# Designing a minibinder for a DUF1851 protein

The target is a DUF1851 domain-containing protein from Rhodobacterales.

Target sequence: MKFFFKKKERKEADTAILDGAYQLHREEDIARFTRCVEDVFPERAQQFRCFGADWMGRQFATDHKRVVNGEPEVALLDPATKEIFEIPCSYTAFHEIELVQYPEETVDHTKFKSWLSSGGRRPRYGECVSHTVPLCLGGKDVFSNFEIADLEVSWSISGQIFAQIRGLPAGTPINKVDISKD

Starting binder: MALSKEEREEAFLEKIRRYNEAIKSGEIDYISFGAKGKKDDEDFDDSLFKLTKDDKPKLKLTF

The two are predicted to dock like this:
Amino acid sequence: MKFFFKKKERKEADTAILDGAYQLHREEDIARFTRCVEDVFPERAQQFRCFGADWMGRQFATDHKRVVNGEPEVALLDPATKEIFEIPCSYTAFHEIELVQYPEETVDHTKFKSWLSSGGRRPRYGECVSHTVPLCLGGKDVFSNFEIADLEVSWSISGQIFAQIRGLPAGTPINKVDISKD
Amino acid sequence: MALSKEEREEAFLEKIRRYNEAIKSGEIDYISFGAKGKKDDEDFDDSLFKLTKDDKPKLKLTF
């Protein structure tokens, strides 16, 4: 009975941390979410193993090019801005120390609480809060420009936009978005 | 909450529809880059094209 209880609770609860501001990837999904990196950071496809995501769809990964004392350190990958941040800690230290003691720096926890207070809902597993209008296309980082989206779809769209605006100056007009065969 | 492949495709198509509405309304107008004072990080190699599998939805921007 206790074992059956824990199994069911663990499946739904073990992925959500800090009231839903952070979620661990299920083991069967790590490869799928890690492949999203290829969309946004194609030159780094073999560098990262994504193990979790925050409420805004940023992914946390082990960085296999930064190994300290035999353990890869953590990176934070932001698809909305195409930025990578290094977090100088192990996977275990990230979850036991950094996330718990510094939720503002790791997952922007104050902003998450404000989003919920404004009437926003918690993203479910595999979802994130994303920008209705992308930041790189002029969207503002304000709650009126937030919506729930699928994590993989969000990363795919972000990556495709960044690939197509690469090398174009700010102020270049955008006239149309289509479904493309190529 | 894992979406099916079909549900992800529908979500992608809905995003494209909404982007076109945003272009008509003027909410999407120009490339902005780093709208919130983020670091400029230019490490993309032009020789690296995104090789997306054919069965994934693709978008195209017209400038």

Nothing here is measured in a lab; every structure and outcome is a computer prediction.

## The binder's helix and C-terminal strand

Q: Should the binder mutations Y to D at position 19 and P to L at position 57 go into affinity maturation?

A: No; they are predicted to undermine binding severely. On the binder's helix, Y19 rests against target P134, I157 and V177, while the backbone of binder loop residue P57 hydrogen-bonds to target Q160. The mutant cannot be placed reliably. A charge in that nonpolar patch is a plausible cause, though neither mutation is tested alone.

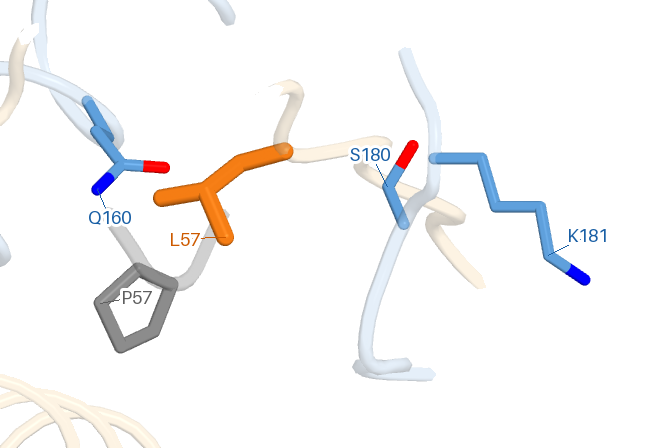
P to L at position 57, overlaid on the earlier pose, with the old side chain gray, the new one orange and target Q160, S180 and K181 blue. Each close-up shows one of several predicted models, with close polar atoms joined by dashes; some don't hold up in repeat predictions, and the text doesn't count them.

Q: Is a mutant with Y to D at position 19, F to L at position 33 and T to V at position 62 an improvement or a regression?

A: A large predicted regression, again without a trustworthy pose. Originally, binder loop residue F33 touches target I165, and binder strand residue T62 pairs with the backbone of target N175 and K176. The recurring binder D19 is the natural suspect, but that remains an inference.

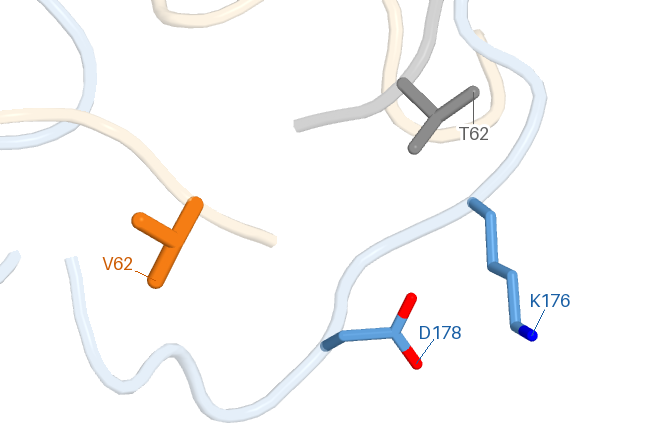
T to V at position 62, overlaid on the earlier pose beside target K176 and D178.

Q: Do L to I at position 59 and L to Y at position 61 weaken the interaction?

A: Yes, the predicted interaction weakens sharply. Between them, these strand leucines cover target I157, Q160, I161, Q164 and V177. The mutant's placement is uncertain; altered branching or a bulky polar ring may fit this surface poorly.

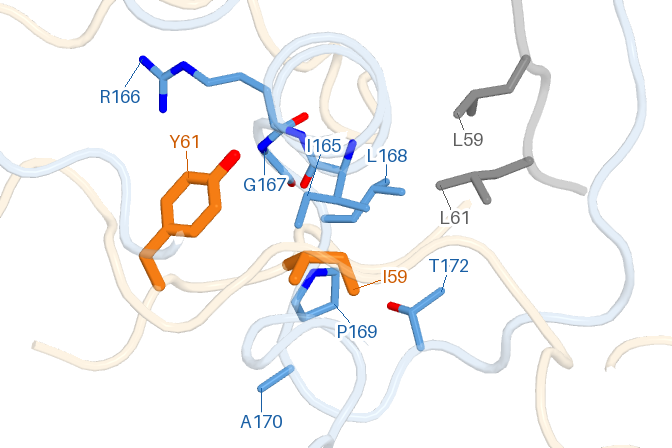
L to I at position 59 and L to Y at position 61, overlaid on the earlier pose, with target I165 through A170 and T172.

## The binder's terminal residue and loop

Q: My supervisor asked me to check: does F to Y at position 63 make a better binder than the running best?

A: No, it is predicted to be poorer. The binder's terminal F63 nestles among target Q164, I165, L168, T172 and I174. Tyrosine loses the first two and a backbone hydrogen bond to target N175, suggesting that this largely nonpolar pocket accommodates a hydroxyl badly.

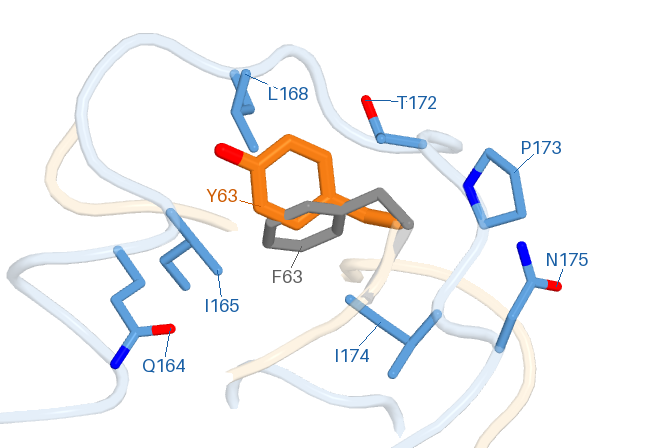
F to Y at position 63, among target Q164, I165, L168, T172 and I174.

Q: Should we adopt I to T at position 28, K to R at position 50 and F to W at position 63?

A: No; modelled binding suffers greatly, and no dependable pose emerges. In the binder's loop, I28 lies against target V133, L137 and I174, whereas K50 has no lasting partner. Threonine may be too polar for that patch, or tryptophan too large for the terminal pocket.

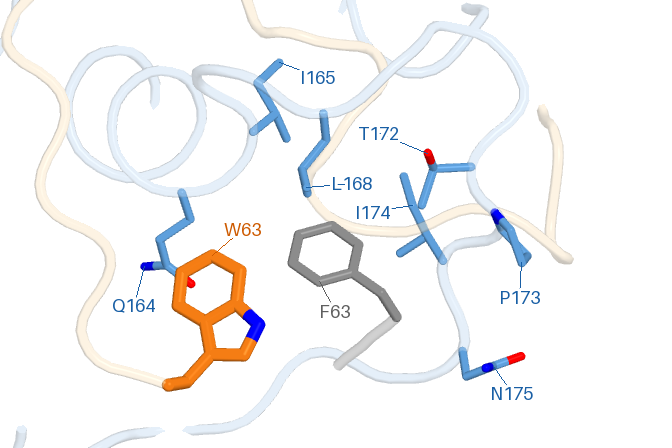
F to W at position 63, overlaid on the earlier pose near target I165, L168 and I174.

Q: Is Y to L at position 30 an improvement or a regression?

A: A large computed regression. Binder Y30 spans target G171, T172 and P173, while leucine reaches only G171. Neighbouring binder D29 also loses its backbone hydrogen bond to target I174, so the flat ring probably helps hold the two loops together.

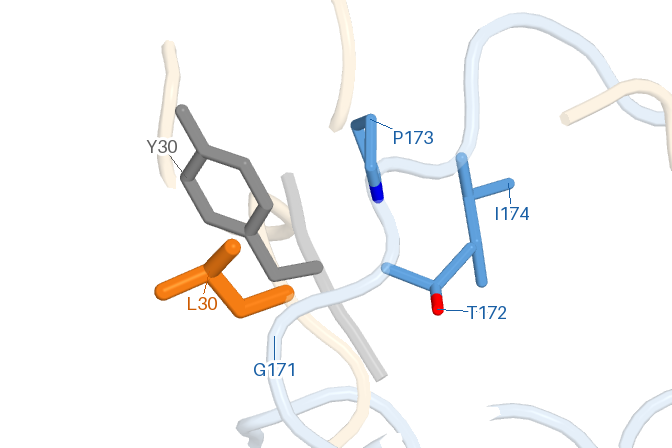
Y to L at position 30, beside target G171 through I174.

## Charged positions and hydrophobic packing

Q: Do R to K at position 8, K to N at position 58 and T to S at position 62 weaken the interaction?

A: Yes, it is predicted to weaken. Yet K8 on the binder's helix adds a salt bridge to target E152, binder N58 shifts its packing from target S180 to Q160 while keeping its backbone pairing, and binder S62 retains threonine's contacts. These changes do not readily explain the loss.

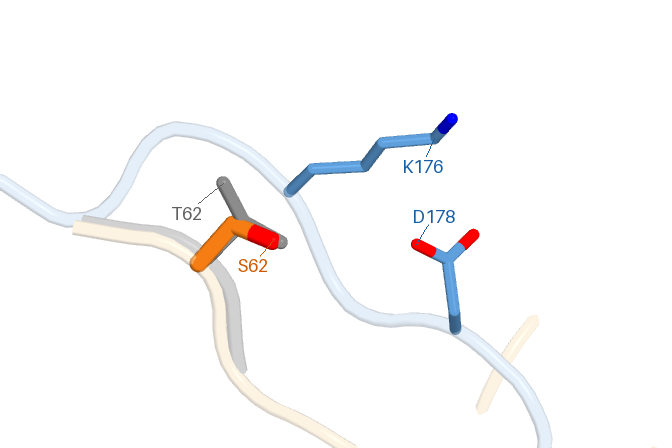
T to S at position 62, with target K176 and D178.

Q: Could you help me check whether K to V at position 38 with L to V at position 59 gives a better binder?

A: It gives a poorer one in the prediction. Binder V59 keeps its backbone hydrogen bonds but no longer reaches target I157 and I161, probably because valine is shorter. Binder loop position 38, previously unengaged, only grazes target E43, R44 and K82.

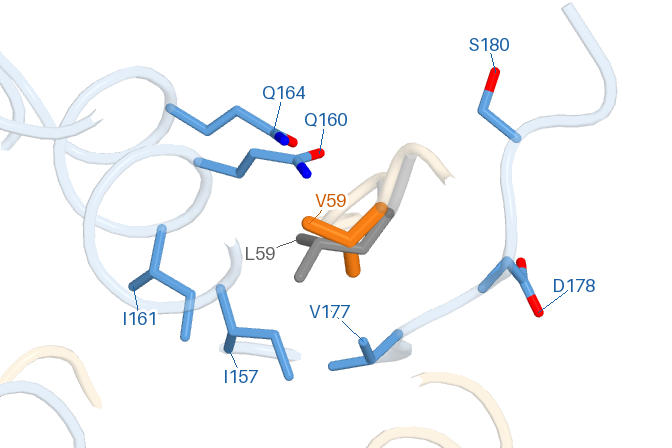
L to V at position 59, facing target I157, Q160, I161 and Q164.

Q: Should D to N at position 45 go into affinity maturation?

A: Optional; predicted binding seems unaffected. In the binder's loop, D45 only brushes target R166, and asparagine finds no steady partner. Binder D40 gains a salt bridge to target K82 but also approaches the like-charged target E43. The mutation is left behind.

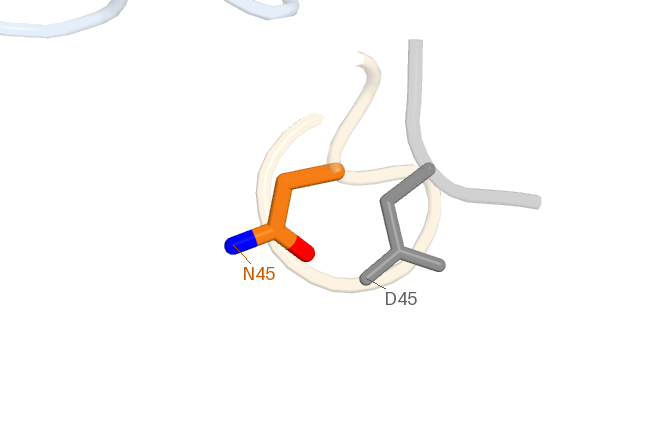
D to N at position 45, with the old binder overlaid on the new pose and no target residue near enough to draw.

Q: Do I to V at position 31, F to L at position 33 and K to R at position 38 bring an improvement or a regression?

A: A predicted regression, so the starting design remains the running best. Binder V31 preserves backbone pairing with target G171 and T172 but loses isoleucine's reach to L168 and A170. Binder position 33 moves from target I165 to A170, and position 38 stays unengaged. Smaller side chains may fill this loop interface less well.

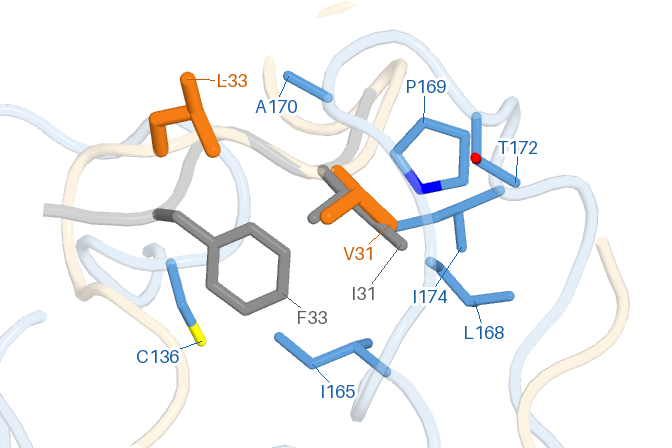
I to V at position 31 and F to L at position 33, near target I165, L168, A170 and T172.

## Along the target's helix and strand

Q: Does L to I at position 61 weaken the interaction?

A: No, the modelled interaction tightens, and this mutant becomes the running best. The binder's strand residue still meets target I161 and Q164 but exchanges V177 for I174. Size and hydrophobicity hardly change, so isoleucine's shape probably suits this groove better.

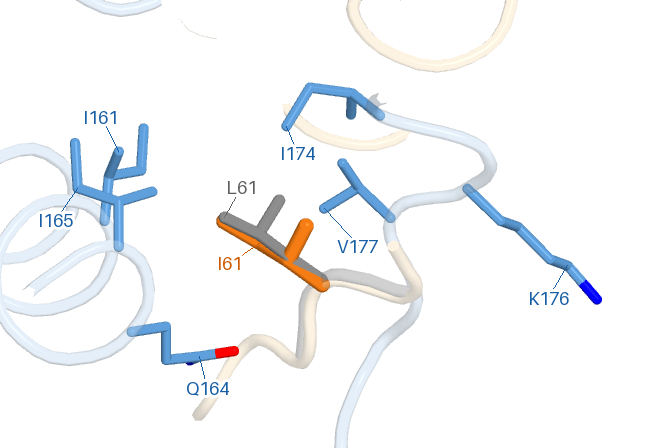
L to I at position 61, among target I161, Q164, I174 and V177.

Q: Please check this for me: does F to L at position 12 with I to L at position 61 beat the running best?

A: No, it is expected to bind far more poorly. On the binder's helix, L12 keeps target I157 and I179 but loses phenylalanine's contact with V153, while the restored binder L61 lacks target I161 and I174. The drop exceeds the earlier gain, suggesting that losing the ring also matters.

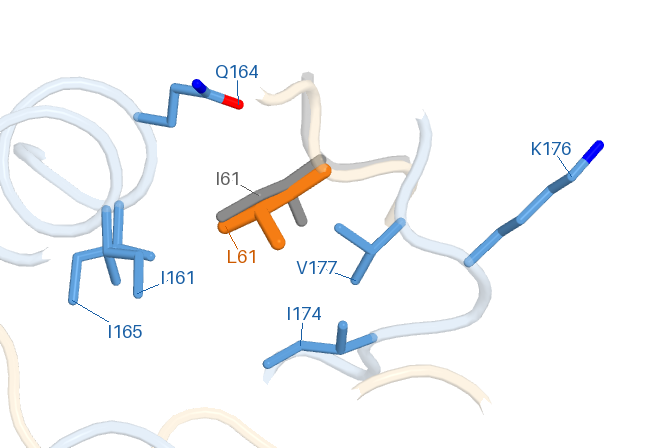
I to L at position 61, among target I161, Q164, I174 and V177.

## The binder's helix and long loop

Q: Should L to I at position 13, A to G at position 35 and F to Y at position 49 go into affinity maturation?

A: Yes; they seem to boost predicted binding, and all are carried forward. Binder helix position 13 still touches target I179. In the binder's loop, G35 trades alanine's contacts with target F162 and R166 for a backbone hydrogen bond to G167, perhaps helped by glycine's flexibility. Binder position 49 loses target D39 and finds no steady replacement. No single mutation can take the credit.

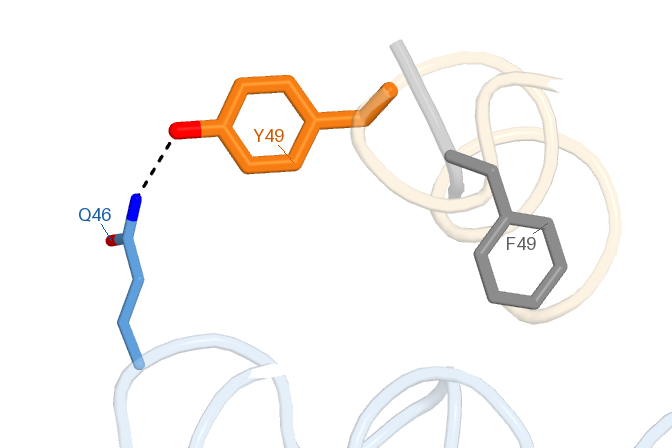
F to Y at position 49, with target Q46 and the old binder overlaid on the new pose.

Q: Is A to L at position 22 with D to V at position 45 an improvement or a regression?

A: A predicted improvement, and the new running best. On the binder's helix, L22 settles against target V133, which alanine only skims. Binder position 45, previously free, now meets target F41 and I84 and pairs with the backbone of K82. Binder S47 gains hydrogen bonds to target V40 and K82, as does binder Y49 to target S156. Added nonpolar contact at either mutated site may explain the gain.

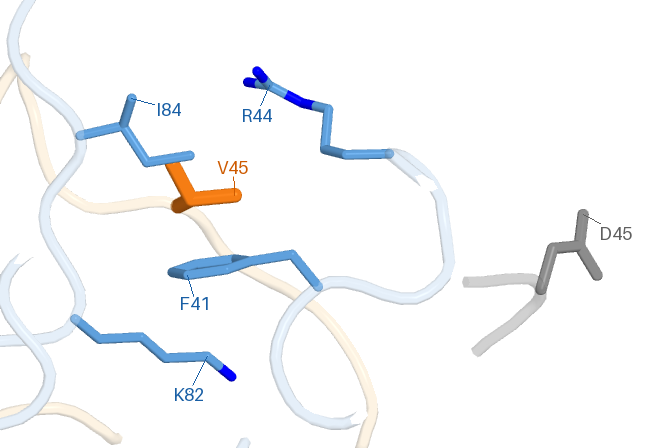
D to V at position 45, with target F41, R44, K82 and I84 and the old binder overlaid on the new pose.

Q: Do I to F at position 23 and I to L at position 28 weaken the interaction?

A: Yes, the computed interaction weakens greatly, and both are dropped. Binder helix position 23 keeps target I174 and N175 but loses K176; binder loop position 28 keeps target V133 and L137 but loses I174. Binder K36 also lets go of target G167 and L168. Both replacements are hydrophobic, so shape seems to matter here.

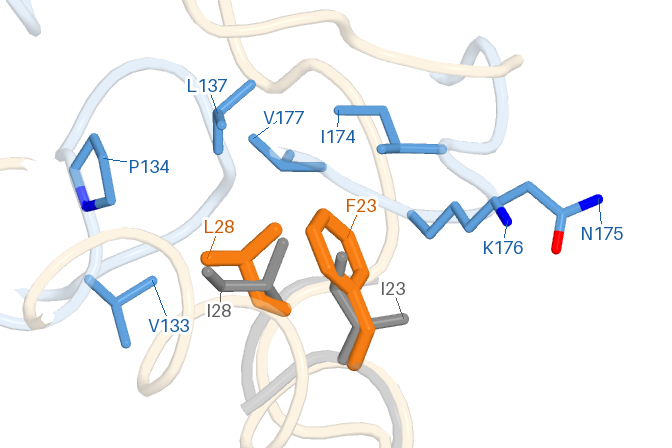
I to F at position 23 and I to L at position 28, near target V133, L137, I174 and K176.

## The whole interface

The overall best is predicted to bind far better than the start. It carries L to I at positions 13 and 61, A to L at position 22, A to G at position 35, D to V at position 45 and F to Y at position 49.

Final binder: MALSKEEREEAFIEKIRRYNELIKSGEIDYISFGGKGKKDDEDFVDSLYKLTKDDKPKLKITF

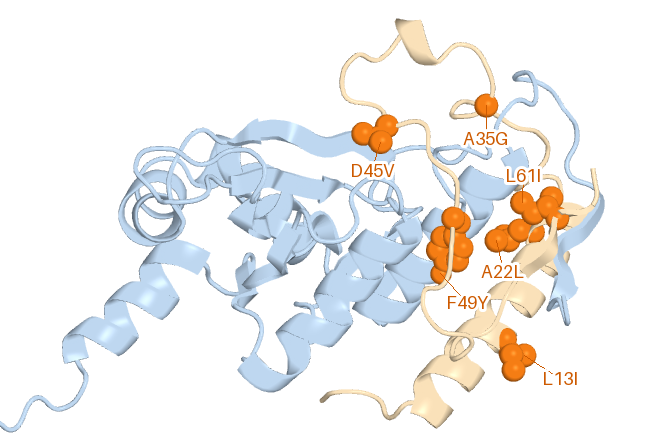
The final complex, with the target pale blue, the binder pale orange and side chains that differ from the start as orange spheres.

The predictions favor closely fitted nonpolar side chains around target I157, I161, I165, I174 and V177, supported by backbone pairing from the binder's loop and strand. On the binder, that means aromatic F12, Y19, Y30 and F63, leucine at 59, and isoleucine at 23, 28, 31 and 61, with hydrophobic L22 and V45 extending the interface. The preferences at 30, 61 and 63 rest on single mutations; the others are inferred from combinations.

They disfavor a hydroxyl on the ring at binder position 63 and leucine in place of the ring at 30. Less certainly, they argue against a negative charge at 19, smaller side chains at 12, 31 or 59, bulkier ones at 23, 61 or 63, and a polar or differently branched residue at 28.